# Tuning a helical minibinder against archaeal Rpo4

The target was Rpo4, a subunit of archaeal DNA-directed RNA polymerase. Its site was mostly helical, with hydrophobic patches bordered by polar and charged side chains. The binder was a 73-residue, three-helix minibinder. Every structure and effect described here came from computer prediction, and none was measured.

Target sequence: MIGKEILEEKIIPQAEVREILEEILKNEEEPVYEQKVTLDFLRKFVKISREDAEKAIKELLNLSEKIKPKIAVKLVDLLPSDEDEVRAVFAKERFTLTNDEVGEILKVLDKYRPK

Starting binder: SPETKERINKFANQAGYVALLIGNNKEARKALRKFVELAKKVIDGEVSEEILEEMESHLSEAIEILKEELENQ

Folding the sequences together gives this model.
Amino acid sequence: MIGKEILEEKIIPQAEVREILEEILKNEEEPVYEQKVTLDFLRKFVKISREDAEKAIKELLNLSEKIKPKIAVKLVDLLPSDEDEVRAVFAKERFTLTNDEVGEILKVLDKYRPK
Amino acid sequence: SPETKERINKFANQAGYVALLIGNNKEARKALRKFVELAKKVIDGEVSEEILEEMESHLSEAIEILKEELENQ
């Protein structure tokens, strides 16, 4: 139970995990096969740079106290592309985002969205 | 699909952490290997419900093995 909660309570973005794994494998003379293929998977599906992910998270945190660190990371990891996807990230919260708040979130995400 | 996008994102989260924590745990590496062989198909564009379900099963096994190791520390 406790170990599962630790694994599920991550606060770092996927782009950072990818970069850490890149650094580990860059310095290995004999890279672990499973780490190598996992990195390939991350590179395929996580396109935002670590730098842009950090900037996006900071801007999201500054938009509203409703956006806590865990939610900001989730927003950057998923990069929702429309109102419904943004609202889905907040589905379990006890508050409802206004249309203006959704729009502000999308503006930040679009600024950092990979092409 | 949006549902498939979310499942792949969940795999990225979990597999990333597993890969970082894997160390020399041979049983966790065996489970992760089964996941990564399916992940290679997804990278190449081969996606199906069966593939995603098997990926989830193998990744869950790797996670459970690592959780047991953490509890013994």
């Amino acid at each position: 139970m406790i170990g599962k909660e630790i694994l599920e309570e991550k606060i770092i973005p996927q782009a950072e995990v990818r970069e850490i794994l890149e650094e580990i494998l860059k310095n290995e003379e004999e890279p672990v096969y499973e780490q190598k293929v996992t990195l390939d998977f991350l590179r395929k599906f996580v396109k935002i740079s670590r730098e842009d992910a950090e900037k996006a998270i900071k801007e999201l945190l500054n938009l509203s106290e409703k956006i806590k660190p865990k939610i900001a990371v989730k927003l950057v990891d998923l990069l929702p592309s429309d109102e419904d996807e943004v609202r889905a990230v907040f589905a379990k919260e006890r508050f409802t985002l206004t249309n203006d708040e959704v729009g502000e979130i999308l503006k930040v995400l679009d600024k950092y969205r990979p092409k | 699909s949006p549902e498939t996008k979310e499942r792949i994102n969940k795999f990225a989260n979990q597999a990333g952490y597993v890969a970082l924590l894997i160390g020399n745990n041979k049983e966790a590496r065996k489970a992760l290997r089964k996941f990564v062989e399916l992940a290679k198909k997804v990278i190449d564009g081969e996606v199906s419900e069966e593939i995603l379900e098997e990926m989830e099963s193998h990744l869950s096994e790797a996670i459970e093995i690592l959780k047991e190791e953490l509890e013994n520390q």

Initially, the binder's first helix ran past target Q14, L21 and L78, while its second lay across target Y33, E34, V37 and F41. All mutations were in the binder, and each mutant was compared with the parent sequence, meaning the best design up to that point.

## A12L and L21S

In a word, the prediction for A12L with L21S was better, and by a lot. In helix 1, alanine 12 had only grazed target Q14, F41, L42 and V46. Leucine packed against all of them plus F45, plausibly filling a mostly hydrophobic hollow. L21S gave up a faint touch on target L7. The contacts pointed to L12, although neither mutation was tested alone. This became the parent sequence.

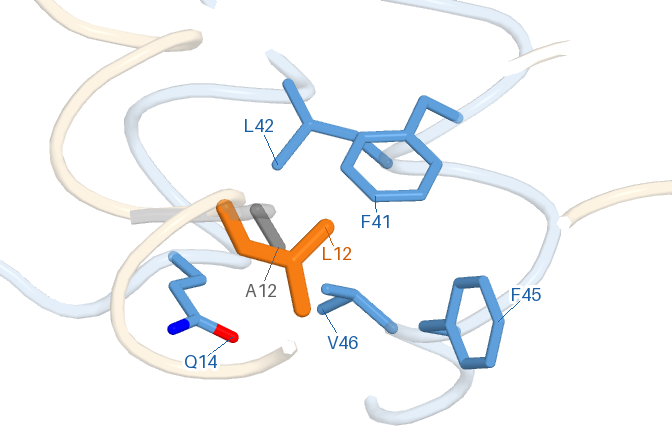
A12L beside target Q14, F41, L42, F45 and V46, with the old side chain gray, the new one orange and target residues blue. Dashes in these pictures mark polar contacts in a single prediction; some don't hold up in repeat predictions, and the text doesn't count them.

## N13H and A19M

The binder with N13H and A19M was a much weaker predicted hit, so the parent stayed. H13 exchanged a hydrogen bond to target Q14 for one to D77. M19 kept alanine's contacts with target L21, Q35 and T38 and added E34. The contacts hardly explained the drop, though either larger side chain may have crowded helix 1.

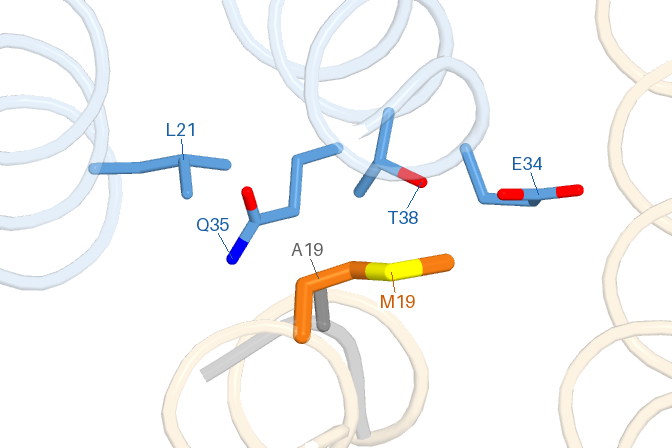
A19M with target L21, E34, Q35 and T38.

## E6W and A19L

With E6W and A19L built in, the target was expected to find the binder a far looser partner, and both were dropped. W6 traded a salt bridge with target K74 for packing on L78, A88 and V89. L19 lost the backbone hydrogen bond to target Q35, and neighboring binder L20 came away from target V17, I20 and L21. I suspected that bulk at 19 propped the helix off the surface.

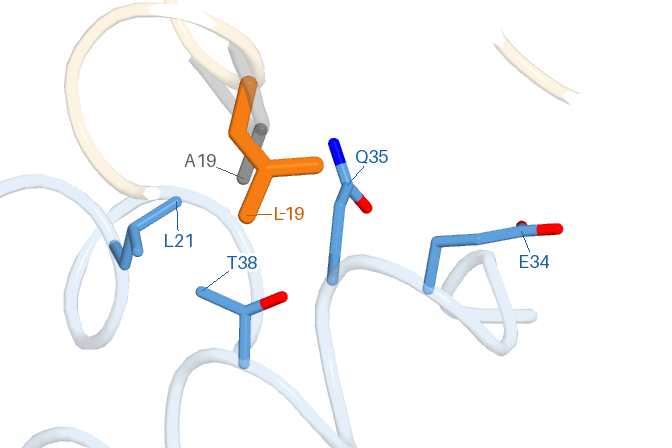
A19L with target L21, E34, Q35 and T38.

## R33K and M55L

The R33K/M55L mutant's predicted engagement faded sharply, leaving the parent in place. In helix 2, R33 had rested on target Y33 and formed a salt bridge with E34, while M55 in helix 3 only brushed F41. Lysine kept the charge without arginine's flat, hydrogen-bonding head, but the mutant could not be placed reliably, so the cause remained uncertain.

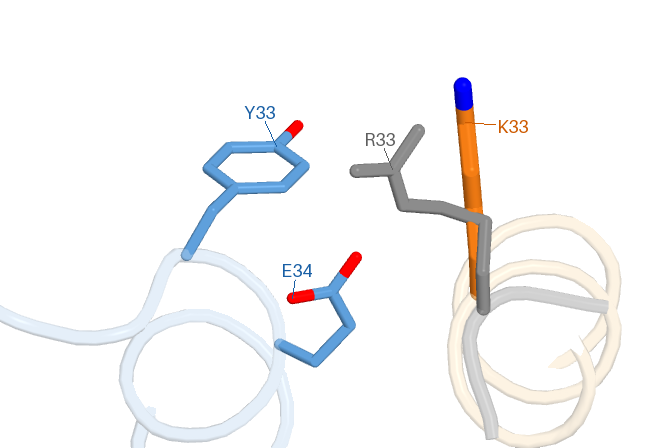
R33K with target Y33 and E34.

## I8V and L20R

Carrying I8V and L20R, the binder's modelled affinity fell steeply, and neither was kept. V8 still reached target F45. L20 had nestled against target V17, I20 and L21, whereas arginine held only I20 and sat near positively charged K10. Lost hydrophobic packing plus charge repulsion seemed the likeliest explanation.

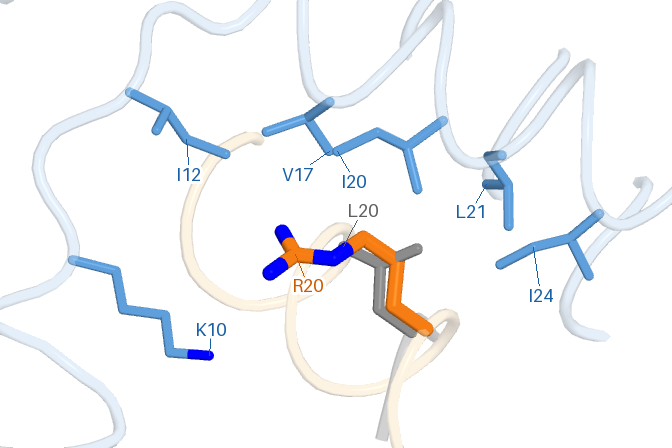
L20R with target K10, I12, V17, I20, L21 and I24.

## N9R, V36E and E64I

With N9R, V36E and E64I, the binder was predicted to bind far worse, so the parent stood. R9 gained a salt bridge with target D77, but lost its side-chain hydrogen bond to Q14 and approached like-charged K74. E36 hydrogen-bonded to target T38, yet put an acid beside V37, F41 and E34, where valine probably suited better. Position 64 made no lasting contact either way.

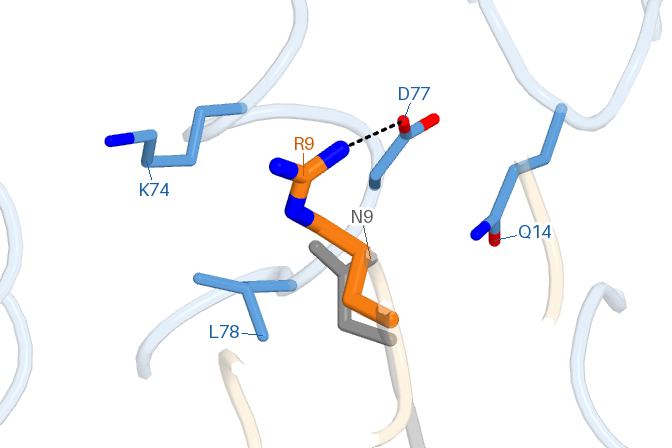
N9R with target Q14, K74, D77 and L78.

## N13S and L70R

Summed up in a word, N13S with L70R was computed to be better. Serine preserved the hydrogen bond to target Q14 with less bulk, perhaps letting helix 1 settle, since binder I8 now reached target F41. In helix 3, R70 formed a salt bridge with target E8, where leucine had made no stable contact. Both went into the parent sequence.

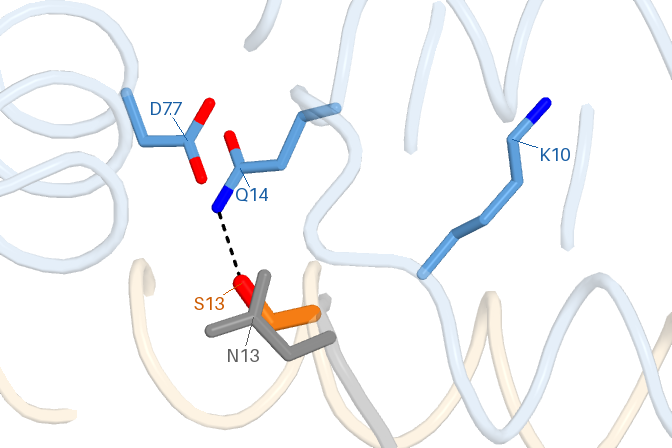
N13S with target K10, Q14 and D77.

## Y17L and R70K

The binder with Y17L and R70K was a comparable predicted hit and did not replace the parent. Y17 had no persistent contact by then, and leucine only skimmed target I12 and V17. K70 lost the salt bridge to target E8, suggesting that the bridge contributed little.

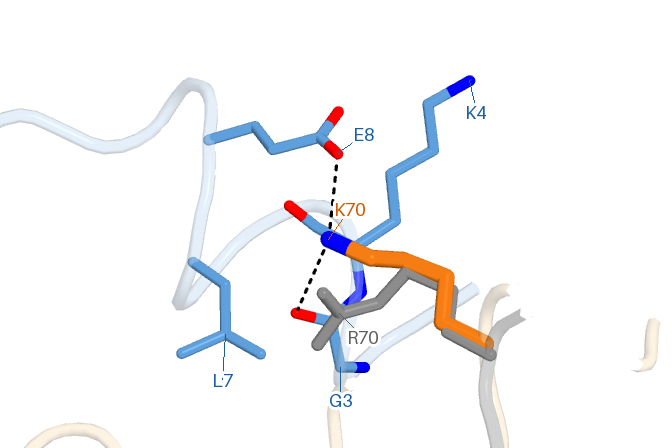
R70K with target G3, K4, L7 and E8.

## S13E and R33Q

Given S13E and R33Q, the binder made a much looser partner in the prediction, and both were discarded. E13 lost the hydrogen bond to target Q14. Neutral Q33 still touched target E34, but gave up the salt bridge and the packing on Y33. Either loss could have been responsible.

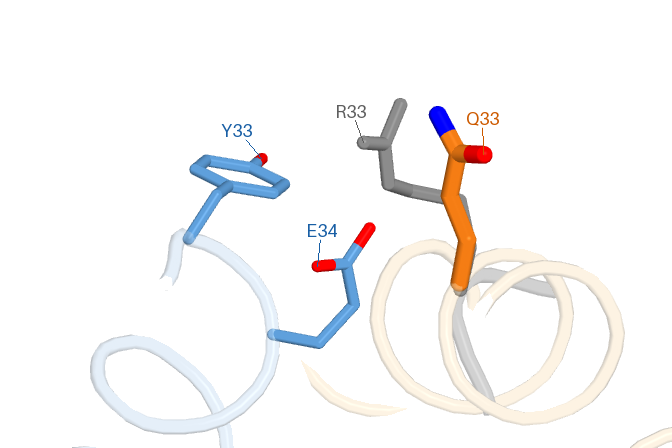
R33Q with target Y33 and E34.

## K5R, N9H and S13Q

The K5R/N9H/S13Q mutant's modelled engagement dropped a long way, so the parent held. R5 retained the salt bridge with target E85. H9 still bonded to target Q14 but no longer to the D77 backbone, and Q13 lost serine's bond to Q14. Like the histidine and glutamate mutants, this hinted that position 13 had little room.

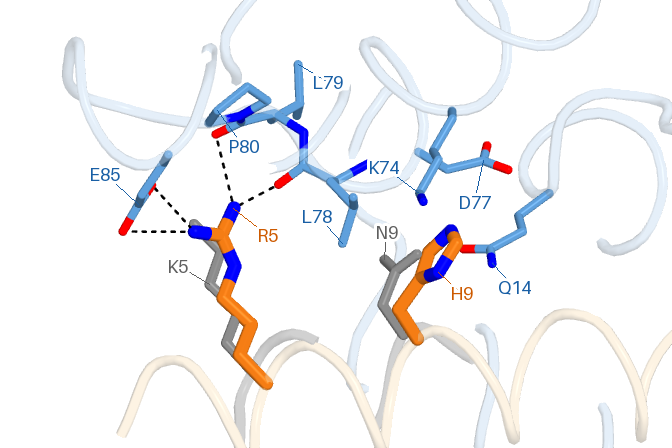
N9H and K5R with target Q14, K74, D77, L78, L79, P80 and E85.

## A39W and I43R

With A39W and I43R in helix 2, predicted affinity fell, and the parent was retained. W39 touched target F41, just as alanine had. R43 kept F41 but lost isoleucine's packing on target D40 and K44. Binder F11 and I8 also left F41, so the added bulk may have disturbed the cluster around that ring.

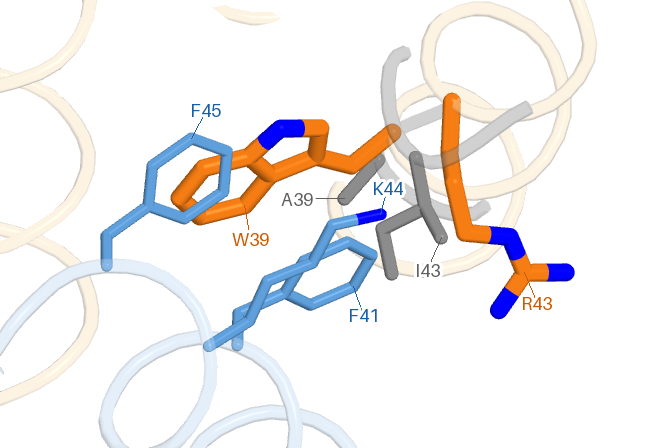
I43R and A39W with target F41, K44 and F45, the old binder overlaid on the new pose.

## P2L, E6L and L32F

Once P2L, E6L and L32F were made, the binder was expected to bind better. P2 and E6 had made only glancing contacts. Now L2 packed against target E85 and A88, and L6 against L78, plausibly burying more surface at the start of helix 1. F32 leaned on target E34 as leucine had. All three entered the parent sequence, their individual shares unresolved.

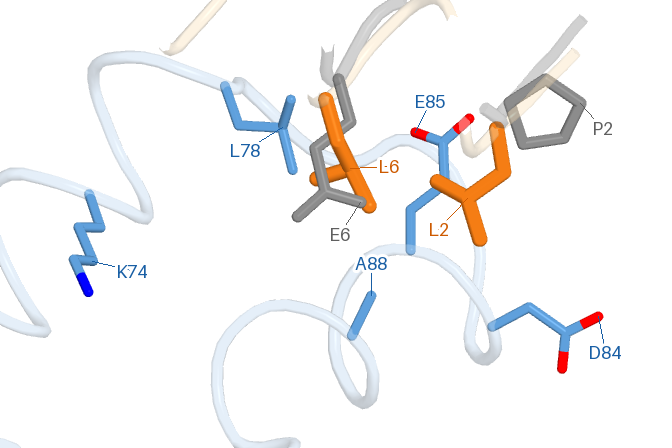
P2L and E6L with target K74, L78, D84, E85 and A88.

## N9S, Y17I and L20I

My one-word summary of the prediction for N9S, Y17I and L20I was neutral, so the parent stayed. S9 kept the hydrogen bonds to target Q14 but stopped packing on D77 and L78. I17 gained packing on target I6 and L7. I20 held target V17 and I20, exchanging L7 and L21 for I24. Gains and losses may have cancelled.

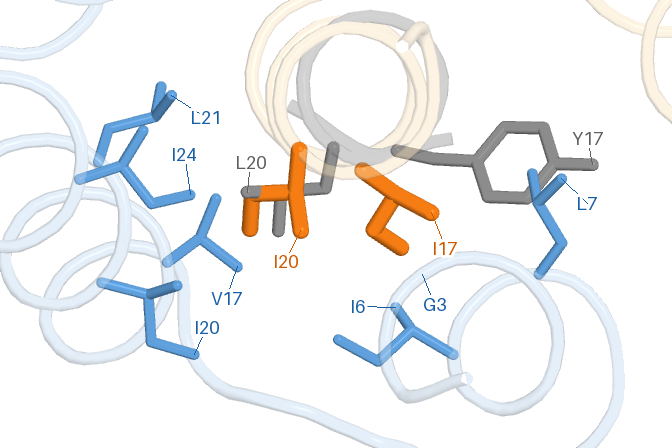
L20I and Y17I with target G3, I6, L7, V17, I20, L21 and I24.

## N9L and Y17K

The binder with N9L and Y17K was a weaker hit by prediction and was set aside. L9 packed on target K74, D77 and L78, but its side chain could not hydrogen-bond to Q14. K17 touched target I6, where tyrosine had grazed L7. Since position 17 had tolerated other changes, I leaned toward blaming the missing bond.

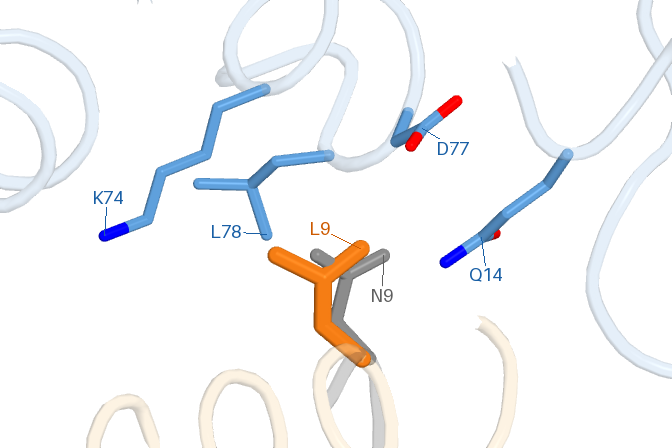
N9L with target Q14, K74, D77 and L78.

## N24D and R70M

With N24D and R70M, the target was predicted to find an essentially unchanged partner, and the parent remained. Loop position 24 stayed clear of the target. M70 swapped arginine's contacts with target K4 and E8 for packing on L7, again suggesting a dispensable salt bridge.

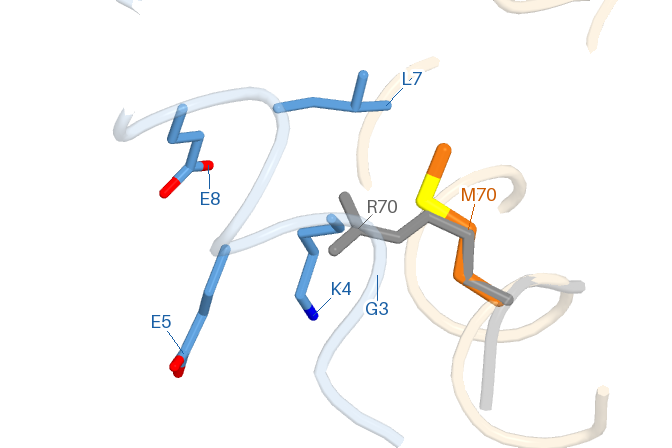
R70M with target G3, K4, E5, L7 and E8.

## A15K, L20F and Q73M

The A15K/L20F/Q73M mutant's computed engagement weakened drastically, and it was not kept. A15 had sat just off target T38, L20 against L7, V17, I20 and L21, and terminal Q73 near K4. No trustworthy pose emerged, so crowding by K15 or F20 was only a guess.

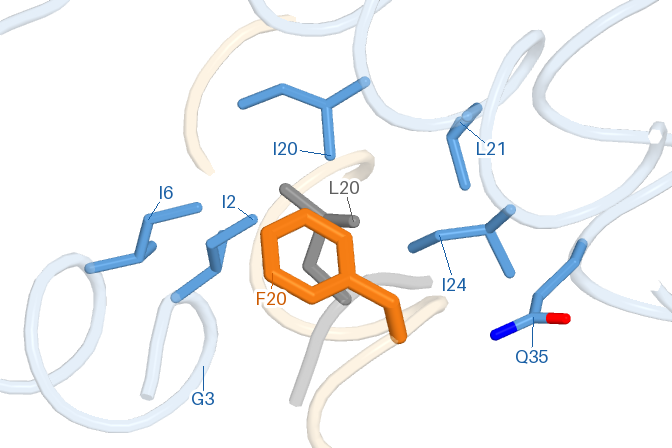
L20F with target I2, G3, I6, I20, L21, I24 and Q35.

## The final design

The best design carried P2L, E6L, A12L, N13S, L21S, L32F and L70R. It was predicted to bind far better than the starting binder, with a confidently modelled interface.

Final binder: SLETKLRINKFLSQAGYVALSIGNNKEARKAFRKFVELAKKVIDGEVSEEILEEMESHLSEAIEILKEERENQ

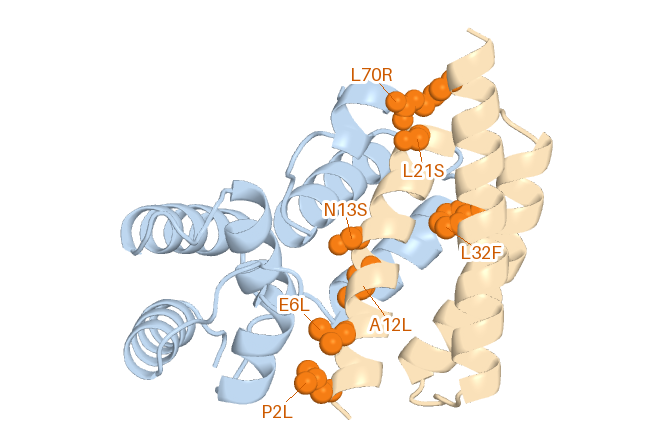
The whole final complex, with the target pale blue, the binder pale orange and side chains that differ from the start as orange spheres.

## What this target wanted

Bearing in mind that mutations always came in groups, the predictions favored hydrophobic packing around target F41 and F45, supplied by binder L12 alongside I8, F11, V42 and I43. They also favored leucine or isoleucine at binder position 20, against target V17 and I20, and leucines at 2 and 6, near target A88 and L78.

On the polar side, they favored small hydrogen-bonding residues at binder positions 9 and 13, facing target Q14, and arginine at 33, paired with target E34. Binder positions 17 and 70 looked more forgiving.

The things to avoid, by these predictions, were extra bulk at binder positions 13, 15, 19 and 39, an aromatic ring at 20, and charge on the hydrophobic contacts at 20, 36 and 43.